The target is the putative BTB/POZ domain-containing protein At2g40440, from Brassicaceae.

Target sequence: MATETNKELFVGGFAKILKEQRQVDVRLKAGDSGDEGASTSAHKLVLSARSEVFKKMLESDEIKASAQLETITLCEMKHEELEAFIEFIYSDGSMLSAKEKQHVRSLYIAGDKYEIPHLRDLCRIELISSLKSSNALDILELAQIPFDKALHDSAFFFFFFFFFG

Starting binder: MKKNLTKEEKKFRRFTIRKIKEIKKLIDAIDEELKDESLSKKDRRRARLLRSVYLESIDFIYDFMEIYLPDNN

Every structure and binding outcome here comes from prediction, and none has been measured.

The first mutant is Phe15→Tyr/Glu56→Met. The binder's Phe15 has no steady contact with the target, while Glu56, on its second helix, hydrogen-bonds to the target's His152 and rests against Phe156. With these edits, the binder may well bind far less avidly in the model, so the starting design stays the current lead. No reliable bound structure emerges. Methionine cannot reproduce glutamate's hydrogen bond, a plausible cost, though the edit at 15 could also contribute.

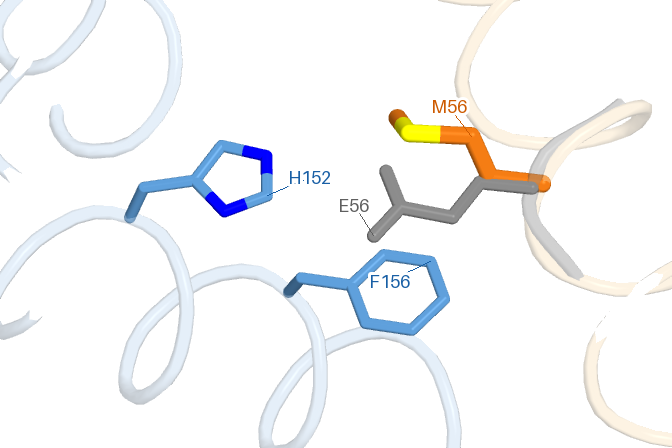
Glu56→Met beside the target's His152 and Phe156, with the old side chain in gray, the new one in orange and target residues in blue. In every panel, a dashed line is a polar contact in that particular model; some don't hold up in repeat predictions, and the text doesn't count them.

Leu49→His/Glu56→Met pairs the same methionine with an edit to Leu49, which lies against the target's Glu141 and Gln144. I'd call this a heavy loser for predicted binding. The binder again finds no convincing placement. Glu56→Met is the common suspect, but a polar ring may also fit poorly in leucine's place.

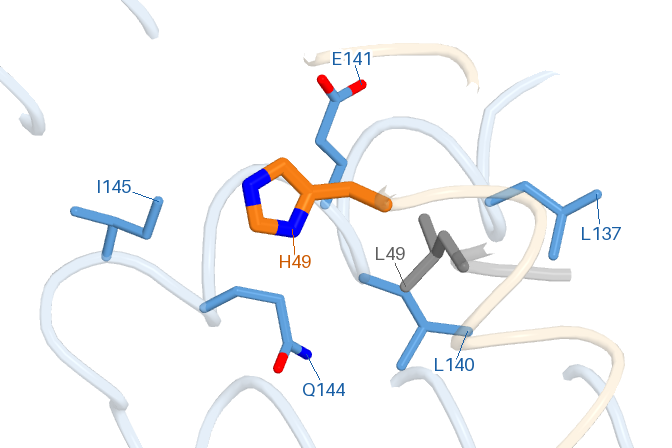
Leu49→His among the target's Leu137, Leu140, Glu141, Gln144 and Ile145.

Val53→Phe/Phe60→Gly changes two nonpolar residues on the second helix. Val53 touches the target's Phe156 and Phe159, and Phe60 meets its Phe157 and Phe160. Against the current lead, the pair is predicted to leave a much poorer binder. The complex becomes too uncertain to read. A ring may crowd valine's small space, while glycine removes a large contact surface and tends to destabilize helices.

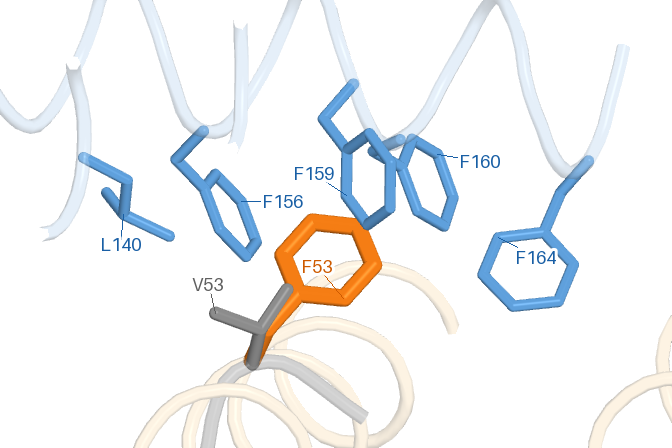
Val53→Phe near the target's Leu140, Phe156, Phe159, Phe160 and Phe164.

In Arg46→Gln/Phe60→Tyr, the ring at 60 gains a hydroxyl, and the binder gives up an arginine that touches the target's Leu137 and forms salt bridges with Asp138 and Glu141. The prediction is that this is highly detrimental to binding. No dependable pose appears. Neutral glutamine cannot make salt bridges, and the hydroxyl may be hard to accommodate among the target's phenylalanines.

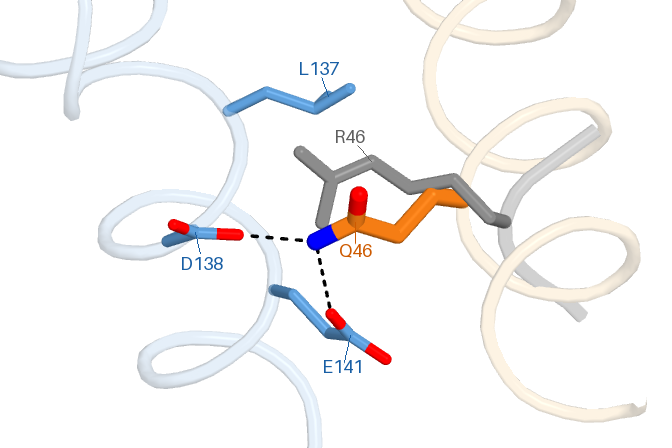
Arg46→Gln with the target's Leu137, Asp138 and Glu141.

Phe60→Leu/Ile61→Phe moves the aromatic ring one position along. In the current lead, both residues touch the target's Phe160, and Phe60 also reaches Phe157. The modelled complex binds about as tightly as before, and the edits are not kept. Leu60 contacts the target's Phe156, Phe157 and Phe160, Phe61 contacts Phe160 and Phe164, and the binder's Ser57 picks up Phe164. Position 60 apparently need not be aromatic, at least when a larger neighbor helps cover this oily patch.

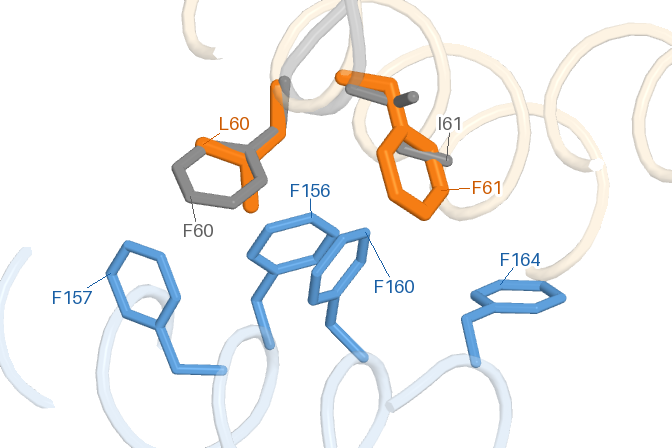
Phe60→Leu/Ile61→Phe against the target's Phe156, Phe157, Phe160 and Phe164.

Arg45→His/Glu56→Lys alters the binder's salt bridge to the target's Glu141 and its hydrogen bond to His152. Going by the prediction, this mutant may well bind much less avidly. It has no well-defined position on the target. Histidine is shorter than arginine and mostly uncharged, and lysine reverses the charge at 56, so both polar links are probably compromised.

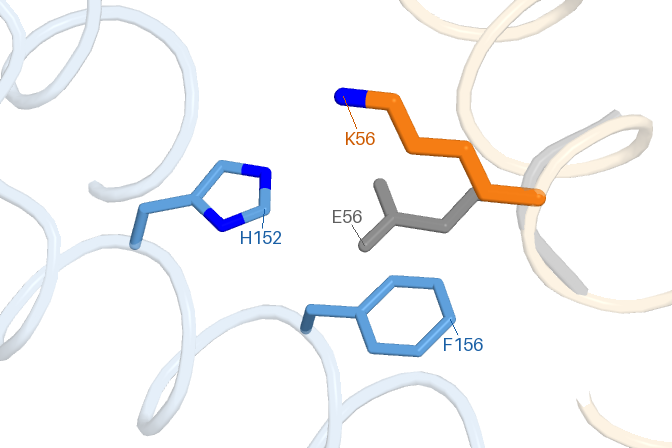
Glu56→Lys next to the target's His152 and Phe156.

Next comes Lys19→Trp/Arg45→Lys/Arg46→Phe/Leu49→Met. Lys19, on the binder's first helix, touches the target's Phe164, while the other three all engage Glu141, with Arg46 also pairing with Asp138. I'd call the set a big loser for computed binding. The model cannot settle on a complex. Replacing a positive charge with a phenyl ring beside two acids looks costly, but the blame cannot be divided among these edits.

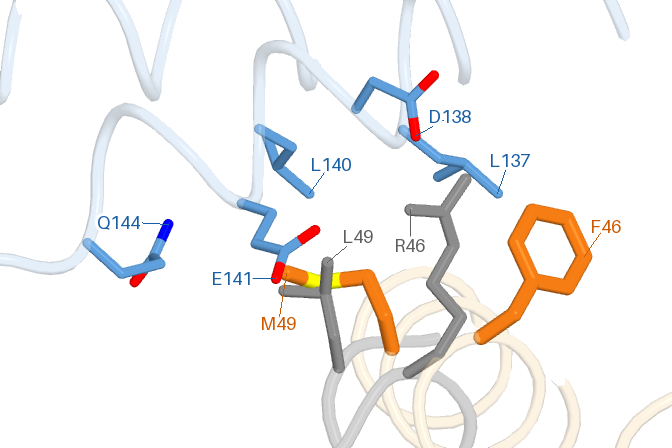
Leu49→Met and Arg46→Phe with the target's Leu137, Asp138, Leu140, Glu141 and Gln144.

Phe15→Glu/Asn72→Glu edits a first-helix residue and a loop residue near the binder's C-terminus, neither in steady contact with the target. Against the current lead, it is predicted to give a better binder, and both edits carry forward. Neither glutamate makes a steady contact either, so the interface offers no explanation. An indirect effect on the binder's fold or overall charge is possible.

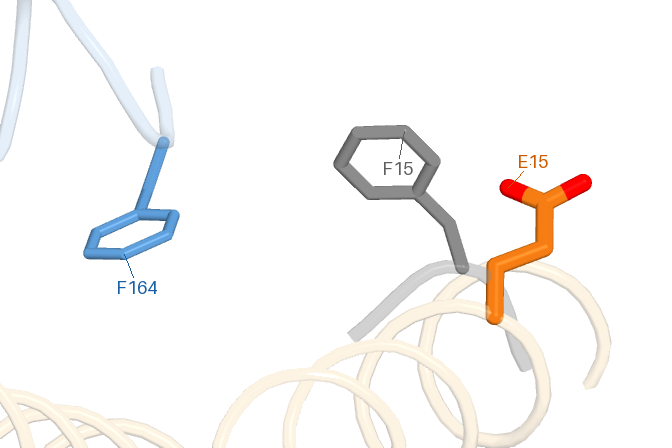
Phe15→Glu, shown with the target's Phe164.

Tyr54→Arg/Glu56→Gln returns to the second helix. In the current lead, Tyr54 lies against the target's Phe159 and Phe164, and Glu56 bonds to His152 while sitting close to the like-charged Asp153. The pair is likely very detrimental to predicted binding. No trustworthy pose results. Glutamine should ease the repulsion and can still hydrogen-bond, but any benefit may be swamped by losing the charge beside His152 or putting arginine against nonpolar rings.

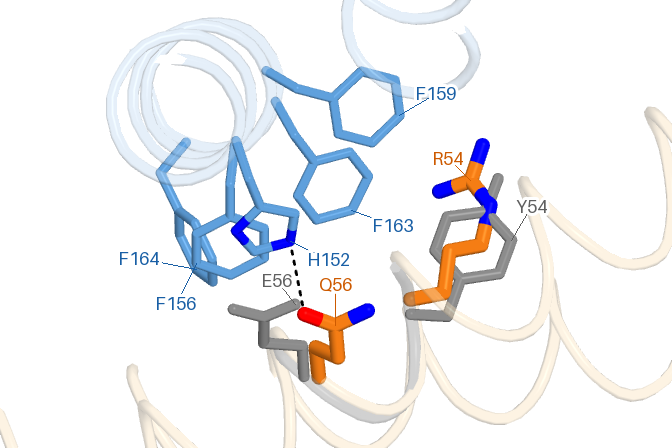
Glu56→Gln and Tyr54→Arg near the target's His152, Phe156, Phe159, Phe163 and Phe164.

Arg45→Glu/Arg46→Leu/Val53→Thr/Phe60→His replaces both salt-bridging arginines, along with the valine touching the target's Leu140, Phe156 and Phe159 and the ring touching its Phe157 and Phe160. The complex is expected to bind far less tightly than the current lead. Its geometry is unresolved. The edits plausibly mismatch both kinds of surface, bringing an acid toward the target's Glu141 and polar groups toward its phenylalanines.

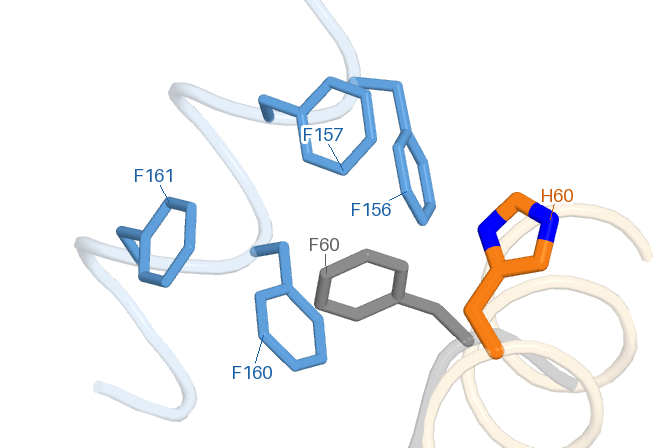
Phe60→His, with the mutant laid onto the earlier design's pose, beside the target's Phe156, Phe157, Phe160 and Phe161.

Ile23→Leu/Ile61→Val edits one isoleucine on each helix. Ile23 contacts the target's Phe164, and Ile61 its Phe160. With these swaps, the modelled binder may well bind far less avidly. Yet it still docks: Leu23 touches the target's Phe163 and Phe164, Val61 touches Phe160 and Phe164, and the binder's Glu56 is no longer close to Asp153. These contacts don't explain the drop, though the altered side-chain shapes might disturb how the helices fit together.

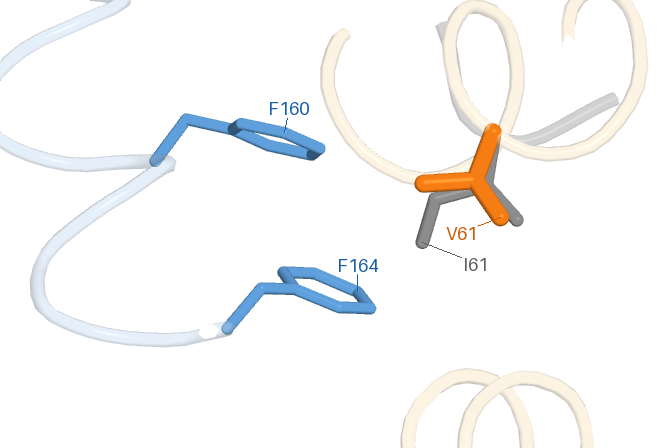
Ile61→Val with the target's Phe160 and Phe164.

Leu49→Val/Glu56→Leu shortens the residue against the target's Glu141 and Gln144 and replaces the partner of His152. I'd call it a loser by a wide margin for predicted binding. The binder's placement becomes unreliable. Valine has less reach than leucine and is less comfortable in a helix, and leucine at 56 cannot hydrogen-bond, so either could matter.

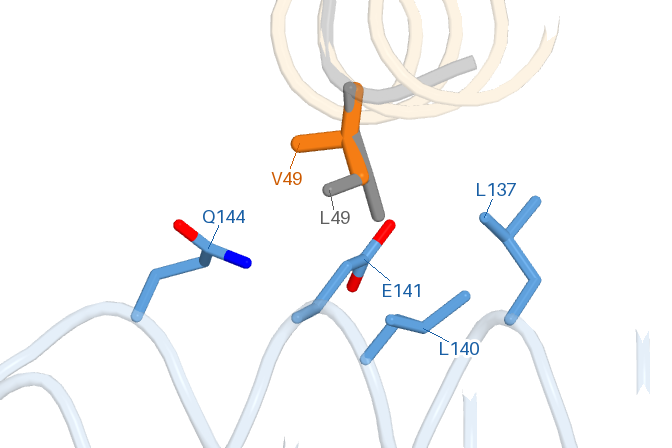
Leu49→Val among the target's Leu137, Leu140, Glu141 and Gln144.

Leu49→Lys/Tyr54→Met/Glu56→Ala/Phe60→Val runs along the second helix, through residues touching the target's Glu141, Phe159, His152 and Phe157, respectively, among others. Against the current lead, it is predicted to make a far poorer binder. No credible complex forms in the model. Lysine could in principle pair with Glu141, but the other edits shrink the contact surface and remove a hydrogen bond, which probably matters more.

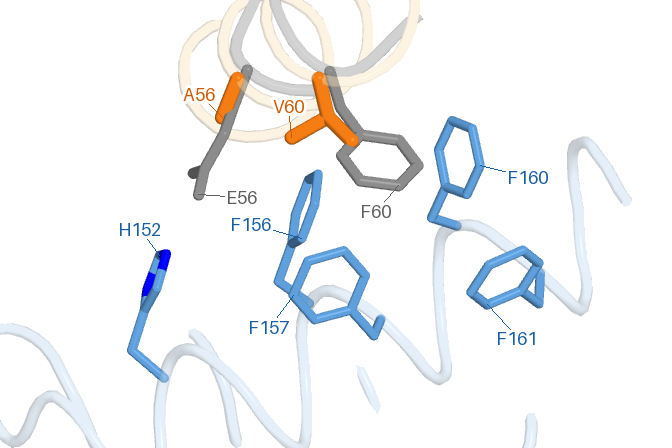
Phe60→Val and Glu56→Ala, with the mutant laid onto the earlier design's pose, near the target's His152, Phe156, Phe157, Phe160 and Phe161.

Met1→Pro/Glu22→Asn/Ala29→Glu/Lys42→Arg spans the binder's N-terminus and both helices, at positions without steady target contacts. The set is likely beneficial for predicted binding, and this mutant becomes the current lead. Arg42 just grazes the target's Glu141, the other new residues make no steady contact, and the binder's unchanged Leu26 now reaches Phe164. Arginine near an acidic patch and extra cover for Phe164 could both help, but no single edit can take the credit.

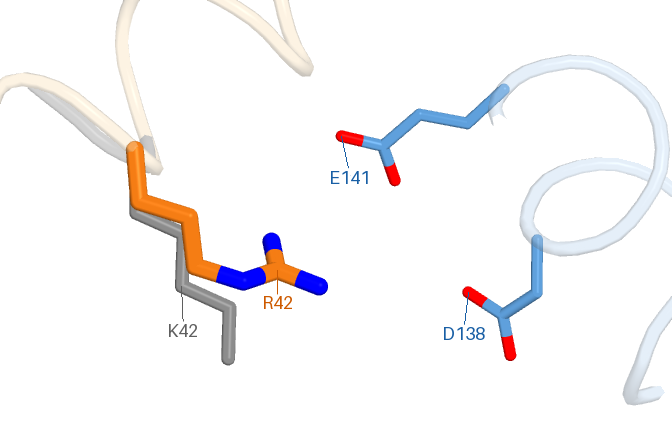
Lys42→Arg near the target's Asp138 and Glu141.

In Leu50→Lys/Tyr54→Ala/Glu56→Tyr/Ile61→Tyr, the outgoing Leu50 touches the target's Leu137 and Phe159, Tyr54 its Phe159 and Phe164, Glu56 its His152 and Phe156, and Ile61 its Phe160. The computed complex binds less tightly than the current lead and is set aside. Lys50 keeps leucine's partners, but Ala54 retains only Phe164. Tyr56 trades the His152 bond for contact with Phe156, Phe157 and Phe160, and Tyr61 hydrogen-bonds to the backbone of Phe164.

Elsewhere on the binder, Arg42 gains a salt bridge to Glu141, Lys19 shifts its backbone hydrogen bond from Phe164 to Gly165, Leu49 loses Leu137, and Val53 loses Leu140. A pose can evidently survive without Glu56, but the new links seem not to repay the lost ones.

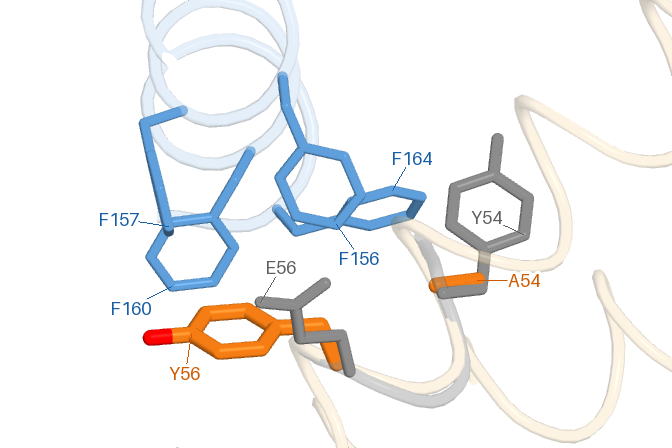
Glu56→Tyr and Tyr54→Ala, with the old binder laid onto the new pose, beside the target's Phe156, Phe157, Phe160 and Phe164.

Leu26→Met/Leu49→Ile changes a leucine touching the target's Phe164 and another that now spans its Leu137, Leu140, Glu141 and Gln144. Here the binder may well bind much less avidly, according to the prediction. Met26 still meets Phe164, but Ile49 holds on to Glu141 alone. Isoleucine branches closer to the backbone, which suggests that leucine's shape matters at 49 as well as its oiliness.

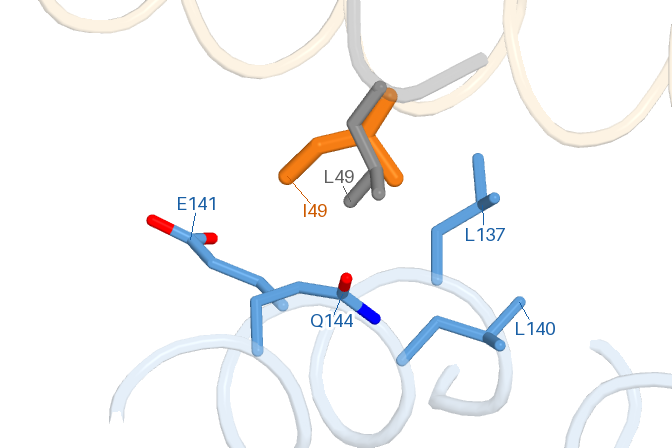
Leu49→Ile with the target's Leu137, Leu140, Glu141 and Gln144.

Glu8→Ala/Thr16→Glu changes two first-helix residues with no steady hold on the target. I'd call it a winner for predicted binding, and both edits join the current lead. The new residues also lack steady contacts, so the interface doesn't account for the gain. Both are better helix formers than those they replace and might stabilize the binder.

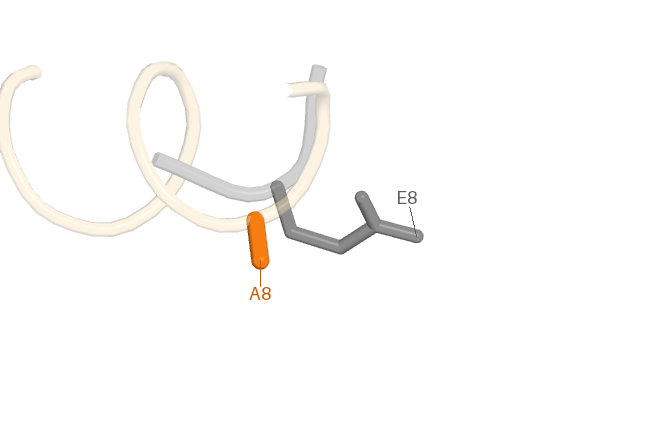
Glu8→Ala, with no target residue close enough to be drawn.

Val53→Asn/Ile61→Leu edits the valine nestled among the target's Leu140, Phe156 and Phe159, and the isoleucine against its Phe160. Compared with the current lead, the mutant is predicted to be a much poorer binder. Both new residues keep those partners, but the binder's Phe60 loses Phe156 and Phe161. A polar amide probably sits badly in this nonpolar site, and the reshaped side chain at 61 may also unsettle its neighbor.

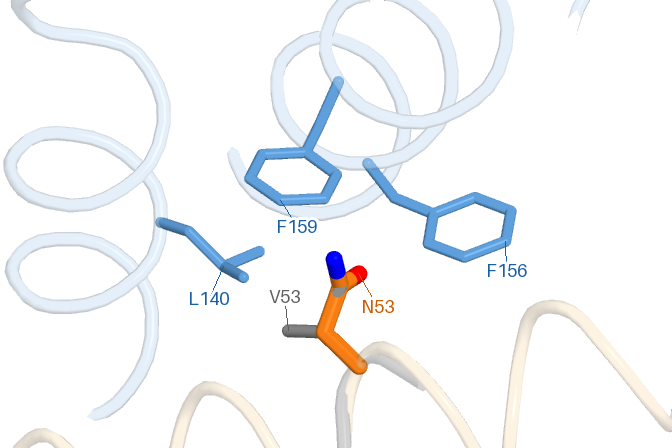
Val53→Asn among the target's Leu140, Phe156 and Phe159.

The best design overall carries Met1→Pro/Glu8→Ala/Phe15→Glu/Thr16→Glu/Glu22→Asn/Ala29→Glu/Lys42→Arg/Asn72→Glu. It is predicted to bind far better than the starting design, with a confidently modelled interface.

Final binder: PKKNLTKAEKKFRREEIRKIKNIKKLIDEIDEELKDESLSKRDRRRARLLRSVYLESIDFIYDFMEIYLPDEN

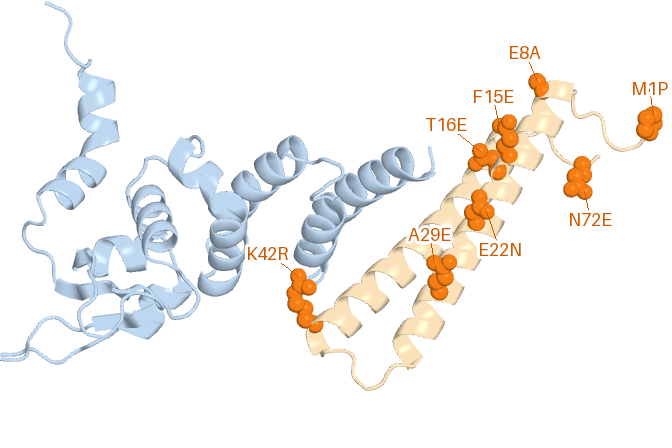
The final complex, with the target in pale blue, the binder in pale orange and side chains that differ from the start as orange spheres.

The predictions favor a binder whose second helix matches two kinds of target surface. Facing the acidic Asp138 and Glu141, they favor arginines at binder positions 45 and 46, followed by leucines at 49 and 50 to cover Leu137 and its surroundings. Facing the target's run of phenylalanines, they favor a small nonpolar Val53, an aromatic Tyr54, a compact Ser57 and bulky nonpolar residues at 60 and 61, where Phe/Ile and Leu/Phe fare similarly. Glutamate at 56 supplies a hydrogen bond to the target's His152, and every mutant replacing it fares worse. From the first helix, Ile23 and Leu26 cover the target's Phe164 while Lys19 bonds to its backbone.

The predictions argue against removing the arginines' charge, putting polar groups into the phenylalanine patch, or assuming that leucine, isoleucine and valine are interchangeable. Because the edits always came in groups, these preferences are inferences. Every predicted gain came from keeping the contact residues intact and editing positions that had no steady contact with the target.